Designing a minibinder against a Lactonifactor glyoxalase superfamily protein

The target is a Glyoxalase/Bleomycin resistance protein/Dioxygenase superfamily protein from Lactonifactor.

Target sequence: MTRELKGGHIGLMTNDMEGTLKWYTETLGFRKTGEFVAPDGAAICFIRNGEITYELIQPPVELPQEACSKVDHYCFESKDIEKDFEECKEKGCRFTTDGIMEAPFWEKGIRFFKIAGASGEELEFCQIL

Starting binder sequence: MSDEEIVEEYLRIVEELARLEEEAKRRGDKEGLERVSRLYYRVFRLYRRKYGRILAKAGFSFI

Structure prediction before any mutation:
């Protein structure tokens, strides 16, 4: 039985965080909702307008522009990450993470896992704690 | 190689690429910047494909 999915965020690589933030803020009315830094120094900024959230990621070394002009990954919001994980496993999904993972984003952290979509696209399920 | 060694090697590669990028920018070396960018993209894709589970456990959100 397929359950209703809720959007979480769209991952997007950028080589120019400041310019990207300015563009989305001024052009499409997004506002910043959070900032983080990954262990390799990548800058991460979440922006939101209405029901649309982007996770902007500026890597520590510039990527080719074609890598930044495409969606890097799509994340669904999970209300029960264990149930979502087990349903994906039961359906034979190809996981690209090792079980349910944790990261120190937001106030209490997140729990997440990733799978490959039918065309190899990166899909994520994330539960904000 | 252990999981820790894999993560450390990735970080060392990124650090060196960042240094080369900085040097190329300082010199105005557009060809050098493009080469570093393409090499990083190959490294990024290789590690995501081959070691994604290990890097995700280490806290890399983009892997």
């Amino acid at each position: 039985m397929t359950r209703e999915l809720k959007g979480g965020h769209i991952g997007l690589m950028t080589n120019d965080m400041e310019g990207t933030l300015k563009w989305y803020t001024e052009t499409l009315g997004f506002r910043k909702t959070g900032e983080f830094v990954a262990p390799d120094g990548a800058a991460i900024c979440f922006i939101r307008n209405g029901e649309i959230t982007y996770e902007l990621i500026q890597p520590p070394v510039e990527l080719p522009q074609e890598a930044c002009s495409k969606v890097d990954h799509y994340c669904f919001e999970s209300k029960d990450i264990e149930k979502d994980f087990e349903e994906c496993k039961e359906k034979g999904c190809r996981f690209t993470t090792d079980g349910i993972m944790e990261a120190p984003f937001w106030e209490k952290g997140i729990r997440f896992f990733k799978i490959a979509g039918a065309s190899g696209e990166e899909l994520e399920f994330c539960q904000i704690l | 190689m252990s999981d820790e060694e894999i993560v450390e090697e990735y970080l060392r590669i990124v650090e060196e690429l960042a240094r080369l990028e900085e040097e190329a920018k300082r010199r105005g070396d557009k060809e050098g910047l493009e080469r570093v960018s393409r090499l990083y993209y190959r490294v990024f894709r290789l590690y995501r494909r081959k070691y994604g589970r290990i890097l995700a456990k280490a806290g890399f959100s983009f892997i």

All structures and binding effects here come from computation, not measurement.

Trial 1. Engineered into the starting design, K57→A in the binder's second helix is predicted to tighten binding. The lysine lay against target M101. With alanine the pose shifts, and the backbone at 57 hydrogen-bonds to that of target E102. Binder R53 also gains hydrogen bonds to the backbone of target D98 and I100, although binder S61 loses its bond to target K114. The smaller side chain probably lets the helix settle closer. This design becomes the current lead.

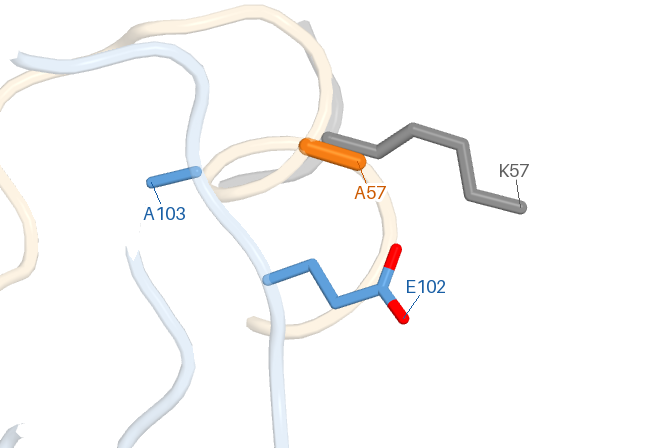
K57→A near target E102 and A103, with the old binder laid onto the new pose, the old side chain gray, the new one orange and target residues blue. These views use one predicted model apiece and draw its polar contacts as dashes; the discussion ignores those that don't recur across predictions.

Trial 2. The prediction for Y40→K with Y41→M, both in the second helix, is severely impaired binding. The tyrosines covered a largely nonpolar stretch of the target: Y40 on P59, P60, V61 and L63, and Y41 on L63, P64 and A67. The variant has no reliable placement on the target. Flexible chains may be poor substitutes for broad rings here, but neither swap can be blamed alone. Both are dropped.

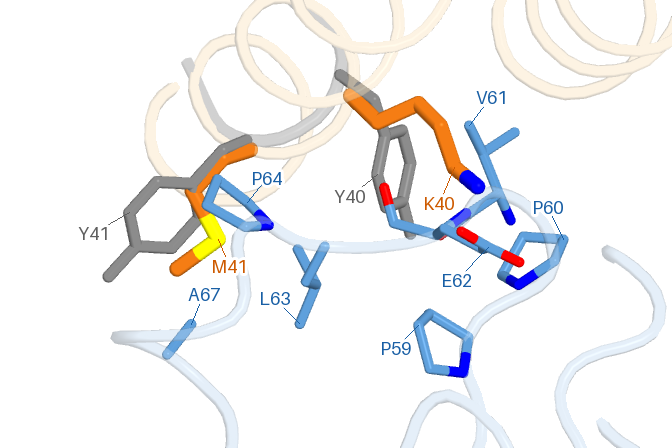
Y40→K and Y41→M laid onto the earlier pose, beside target P59 to P64 and A67.

Trial 3. Introduce A57→S and what you get is a predicted decline in binding. Serine only grazes target M101 and E102, without alanine's backbone hydrogen bond, and binder R53 loses its bonds to target D98 and I100. Even an added hydroxyl seems to disturb this close approach, so alanine stays.

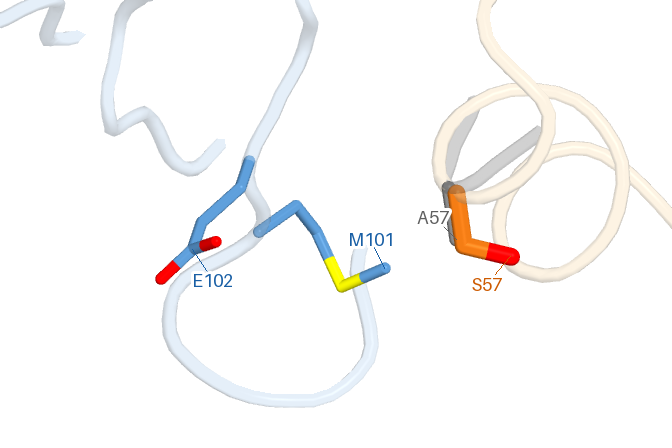
A57→S near target M101 and E102, with the old binder laid onto the new pose.

Trial 4. With R48→F in the second helix, the binder is expected to bind about as tightly. The arginine sat near the like charge of target K114. Phenylalanine removes that possible repulsion but finds no lasting partner, which suggests this position contributes little. The current lead is unchanged.

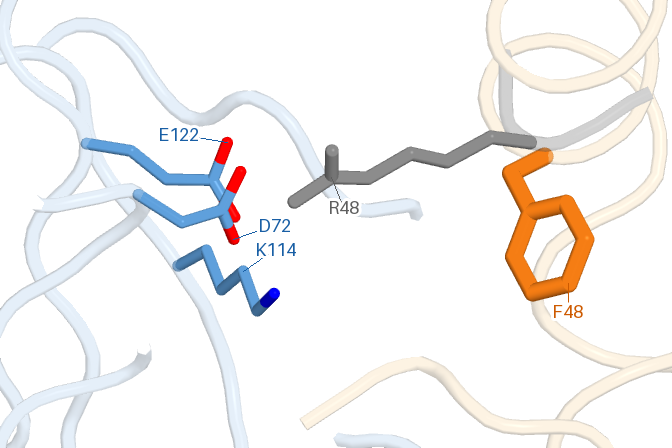
R48→F with target D72, K114 and E122.

Trial 5. Engineered into the current lead, Y10→A and A58→G, one in each helix, are predicted to loosen binding drastically. Binder Y10 rested on target D40, while A58 only brushed target P39 and P104. No dependable pose emerges for the variant. Removing a large ring and adding a helix-weakening glycine could each unsettle the binder's own fold. Neither swap is kept.

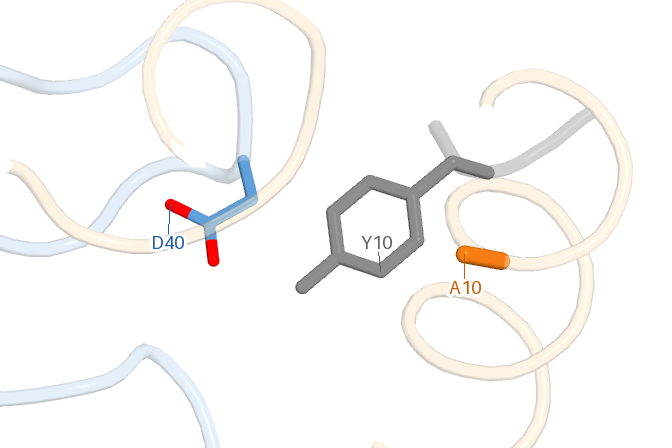
Y10→A beside target D40.

Trial 6. Model output for Y41→W with A56→M, both in the second helix: impaired binding. Tryptophan keeps the tyrosine's contacts with target L63, P64 and A67, and methionine, like alanine, touches target F112. Nearby, however, the hydrogen bonds from binder A57 to target E102 and from binder R53 to target I100 disappear. Extra bulk may push the helix away, though the swaps are not separated. The current lead stands.

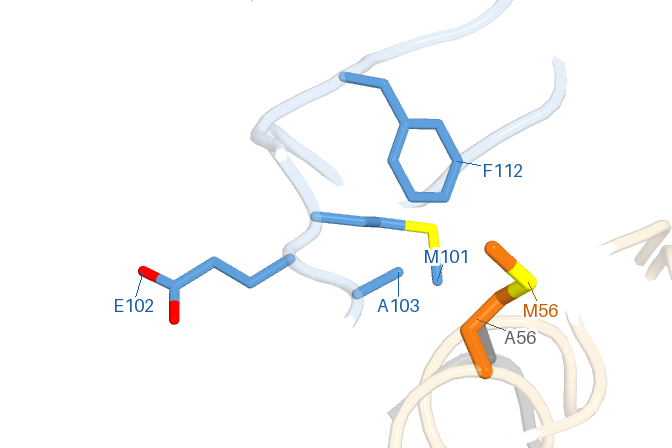
A56→M among target M101, E102, A103 and F112.

Trial 7. Introduce V14→E in the first helix and F62→Q in the C-terminal tail, and the model shows a decline in binding. Valine lay on target P60; glutamate still does, but brings a negative charge near target D40. Glutamine at 62 loses the backbone hydrogen bond to target K114 and makes only glancing contact. Repulsion, the lost bond or both could be responsible, and the pair is discarded.

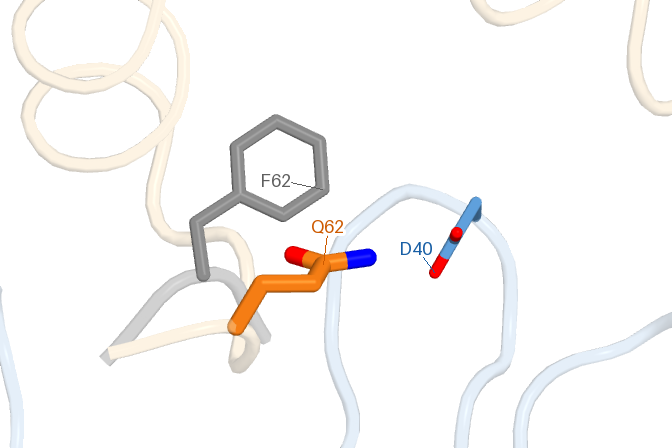
F62→Q with target D40.

Trial 8. With E21→K in the first helix, the binder is expected to bind less tightly. Reversing a charge near target E62 sounds helpful, but the glutamate also touched target V61 and hydrogen-bonded to the E62 backbone. Lysine hardly engages either residue. That fit apparently matters more than the charge, so glutamate remains.

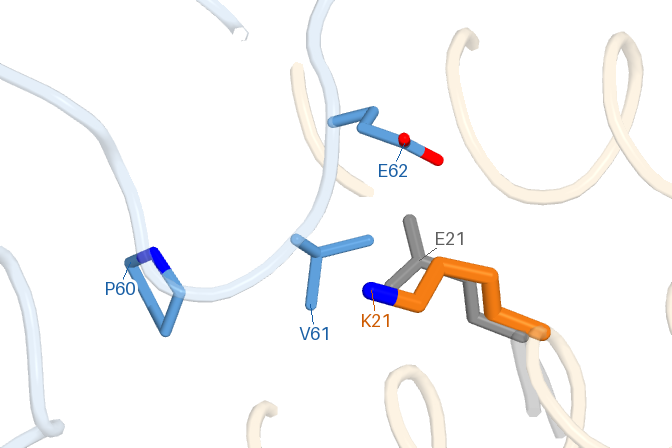
E21→K beside target P60, V61 and E62.

Trial 9. Placed in the current lead's second helix, S37→E is predicted to loosen binding. Serine hydrogen-bonded to the backbone of target E62. Glutamate lies against target E62, L63 and P64, but gives up that bond and sets one acid beside another, probably a poor trade. Serine is retained.

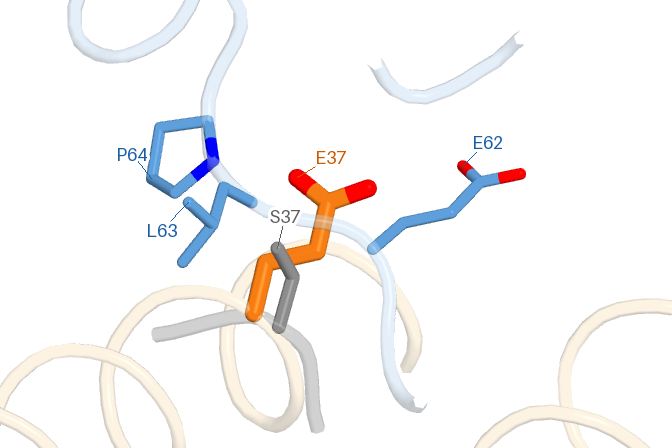
S37→E beside target E62, L63 and P64.

Trial 10. The prediction for Y40→K with F60→Y is severely impaired binding. Binder Y40 covered target P59 to V61 and L63, and F60, in the tail, lay on target P39 and D40. The variant finds no convincing pose. Y40→K is shared with trial 2, which casts suspicion on it without clearing F60→Y. Neither is carried forward.

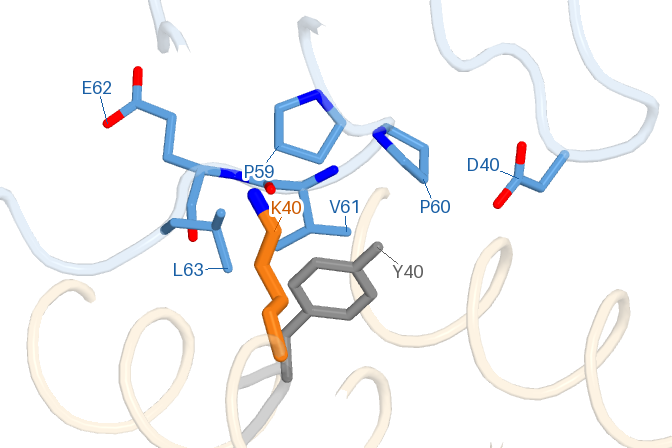
Y40→K laid onto the earlier pose, with target D40 and P59 to L63.

Trial 11. Introduce A56→Y and the predicted result is a decline in binding. Alanine touched only target F112, whereas tyrosine also reaches target T97 and K114, and the binder's tail gains backbone hydrogen bonds. Yet binder R53 and A57 lose their bonds to target D98, I100 and E102. The ring seems to displace interactions worth more than those it adds, so alanine stays.

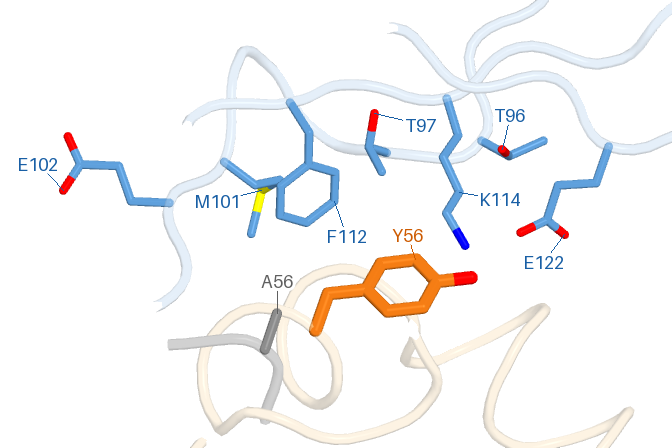
A56→Y among target T97, M101, E102, F112 and K114.

Trial 12. With K25→R in the first helix and A56→Q, the binder is expected to bind less tightly. Arginine preserves the lysine's salt bridge to target E62, and glutamine still meets target F112. The hydrogen bonds of binder R53 and A57 vanish again. Methionine, tyrosine and glutamine at 56 all accompany this kind of disruption, suggesting that size is the problem. Both swaps are dropped.

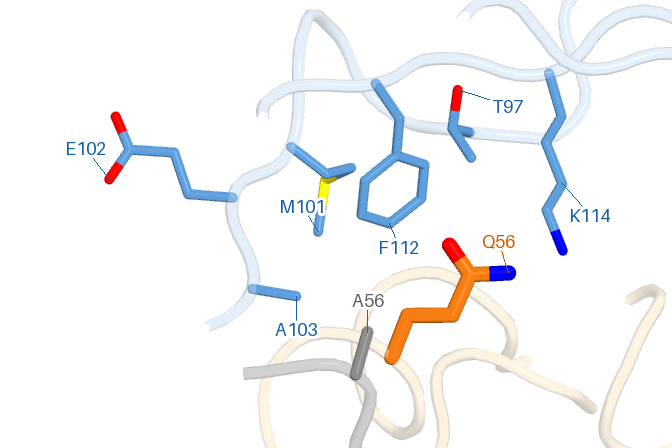
A56→Q among target T97, M101, E102, F112 and K114.

Trial 13. Engineered into the current lead, E21→Q and L33→R are predicted to tighten binding. Glutamine keeps the hydrogen bond to the backbone of target E62, which lysine lost, while removing the like charge. In the second helix, L33 had no consistent target contact, but arginine forms a salt bridge with E62. Both changes suit an acidic partner, so credit cannot be divided. This design becomes the current lead.

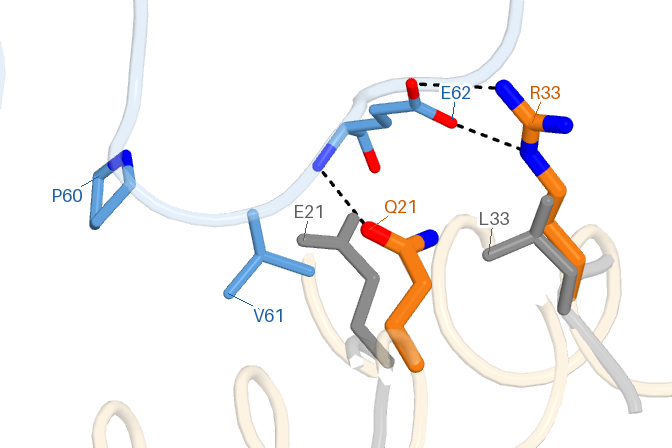
E21→Q and L33→R around target P60, V61 and E62.

Trial 14. Model output for F44→Y in the second helix: essentially unaltered binding. Phenylalanine had no stable partner in the current lead. Tyrosine touches target M13, and binder I63 gains contacts with target H73 and I110, but these additions bring no clear benefit. The swap is not kept.

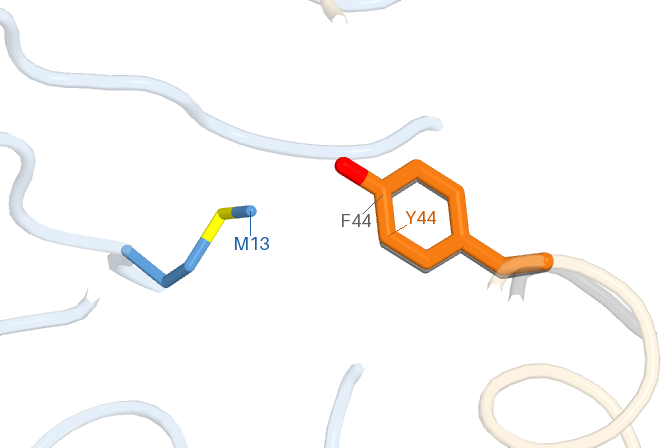
F44→Y beside target M13.

Trial 15. Introduce R53→M in the second helix and you get a steep predicted decline in binding. Arginine donated hydrogen bonds to the backbone of target D98 and I100 while lying on M101. Methionine still touches target D98 and M101, but its side chain cannot donate such bonds, and the link from binder A57 to target E102 goes too. This single swap marks R53 as a likely anchor, and it stays.

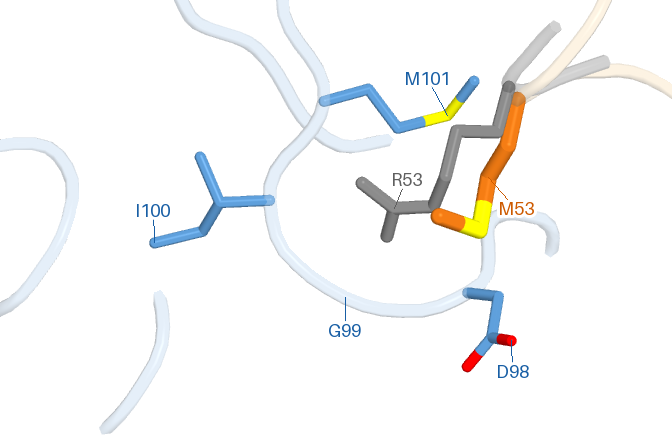
R53→M beside target D98, G99, I100 and M101.

Trial 16. With S37→R and Y40→R, the binder is expected to bind far less tightly. R37 touches target E62 but loses serine's hydrogen bond. R40 bonds to the backbone of target P60 but abandons the tyrosine's packing on P59, V61 and L63. Binder Q21 also lets go of target E62. Positive charge near this loop apparently cannot replace a close fit, and neither swap is kept.

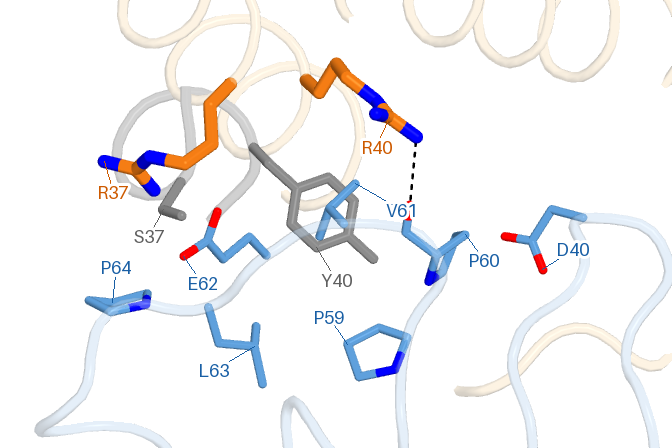
S37→R and Y40→R with target D40 and P59 to P64.

Trial 17. Built into the current lead, V7→I in the first helix and S61→A in the tail are predicted to tighten binding. Neither residue at 7 holds a target contact, and alanine, like serine, sits on target I44. Elsewhere, binder Q21 and Y40 regain target V61 and P60, and binder I63 hydrogen-bonds to target H73 through the backbone. Alanine may suit the nonpolar I44 better, but the contacts do not settle which swap helps. This becomes the current lead.

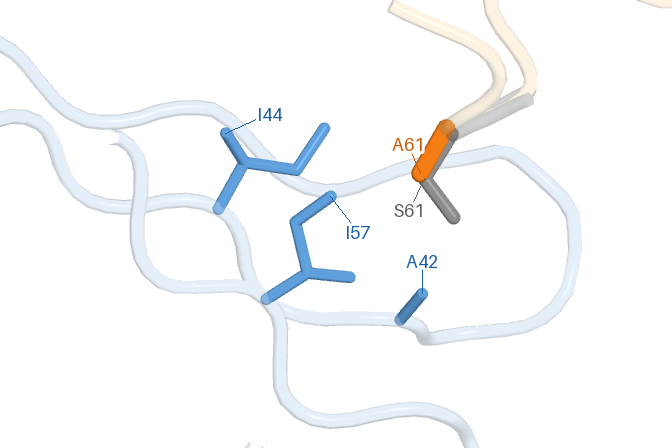
S61→A near target A42, I44 and I57.

Trial 18. Model output for I63→N at the binder's C-terminus: about the same binding. Both residues lie against target F105, I110 and F112. Asparagine trades the backbone hydrogen bond with target H73 for bonds to target E55 and K114, perhaps offsetting its poorer match to a hydrophobic patch. Isoleucine is retained.

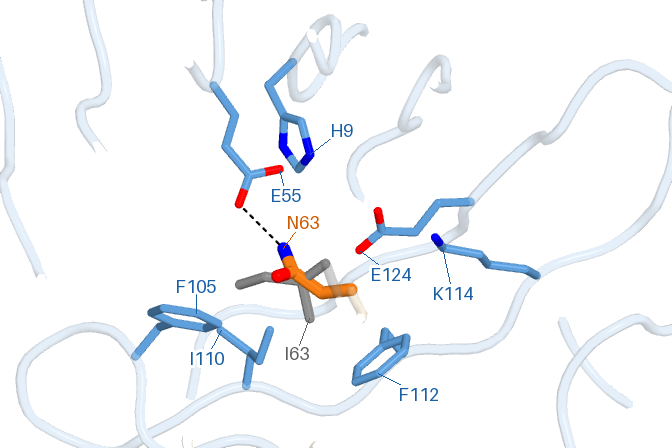
I63→N among target E55, F105, I110, F112 and K114.

Trial 19. Introduce L11→Y in the first helix and what follows is a predicted decline in binding. Leucine touched target P39 and D40, while tyrosine keeps only D40. Binder Q21 and Y40 also lose target V61 and P60, so the larger ring may nudge the helices out of place. Leucine stays.

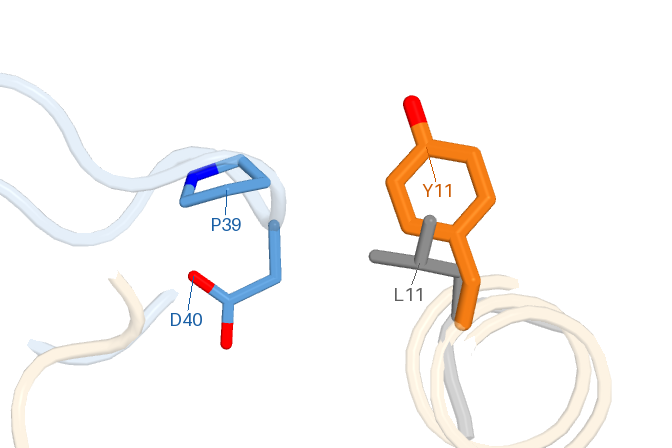
L11→Y beside target P39 and D40.

The best design is the one from trial 17, carrying V7→I, E21→Q, L33→R, K57→A and S61→A. It has a confidently modelled interface and is predicted to bind far better than the start.

Final binder sequence: MSDEEIIEEYLRIVEELARLQEEAKRRGDKEGRERVSRLYYRVFRLYRRKYGRILAAAGFAFI

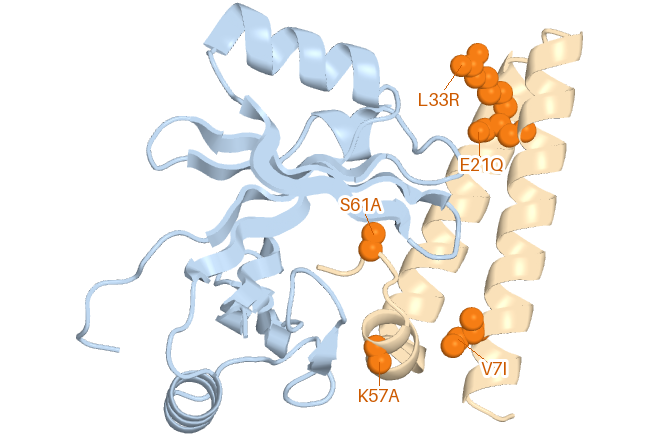
The final complex, with the target pale blue, the binder pale orange and side chains that differ from the start as orange spheres.

The predictions favor a binder that holds two stretches of this target closely. Along target D98 to E102, they favor binder R53 donating hydrogen bonds to the backbone, with alanines at 56 and 57 apparently allowing a close approach. Along target P59 to A67, they favor aromatic packing from binder Y40 and Y41, although these were changed only in pairs of swaps. Around target E62, the preferred arrangement is hydrogen bonding from binder Q21 and S37, with salt bridges from K25 and R33.

Binder L11 and F60 on target P39 and D40, V14 on target P60, and A61 on target I44 add nonpolar packing, while binder positions 44, 48 and 63 tolerate the replacements tried. The predictions argue against bulk at binder position 56, lysine or serine at 57, methionine at 53, tyrosine at 11, acids facing target E62, and long basic side chains at 21, 37 or 40 that sacrifice existing hydrogen bonds or packing.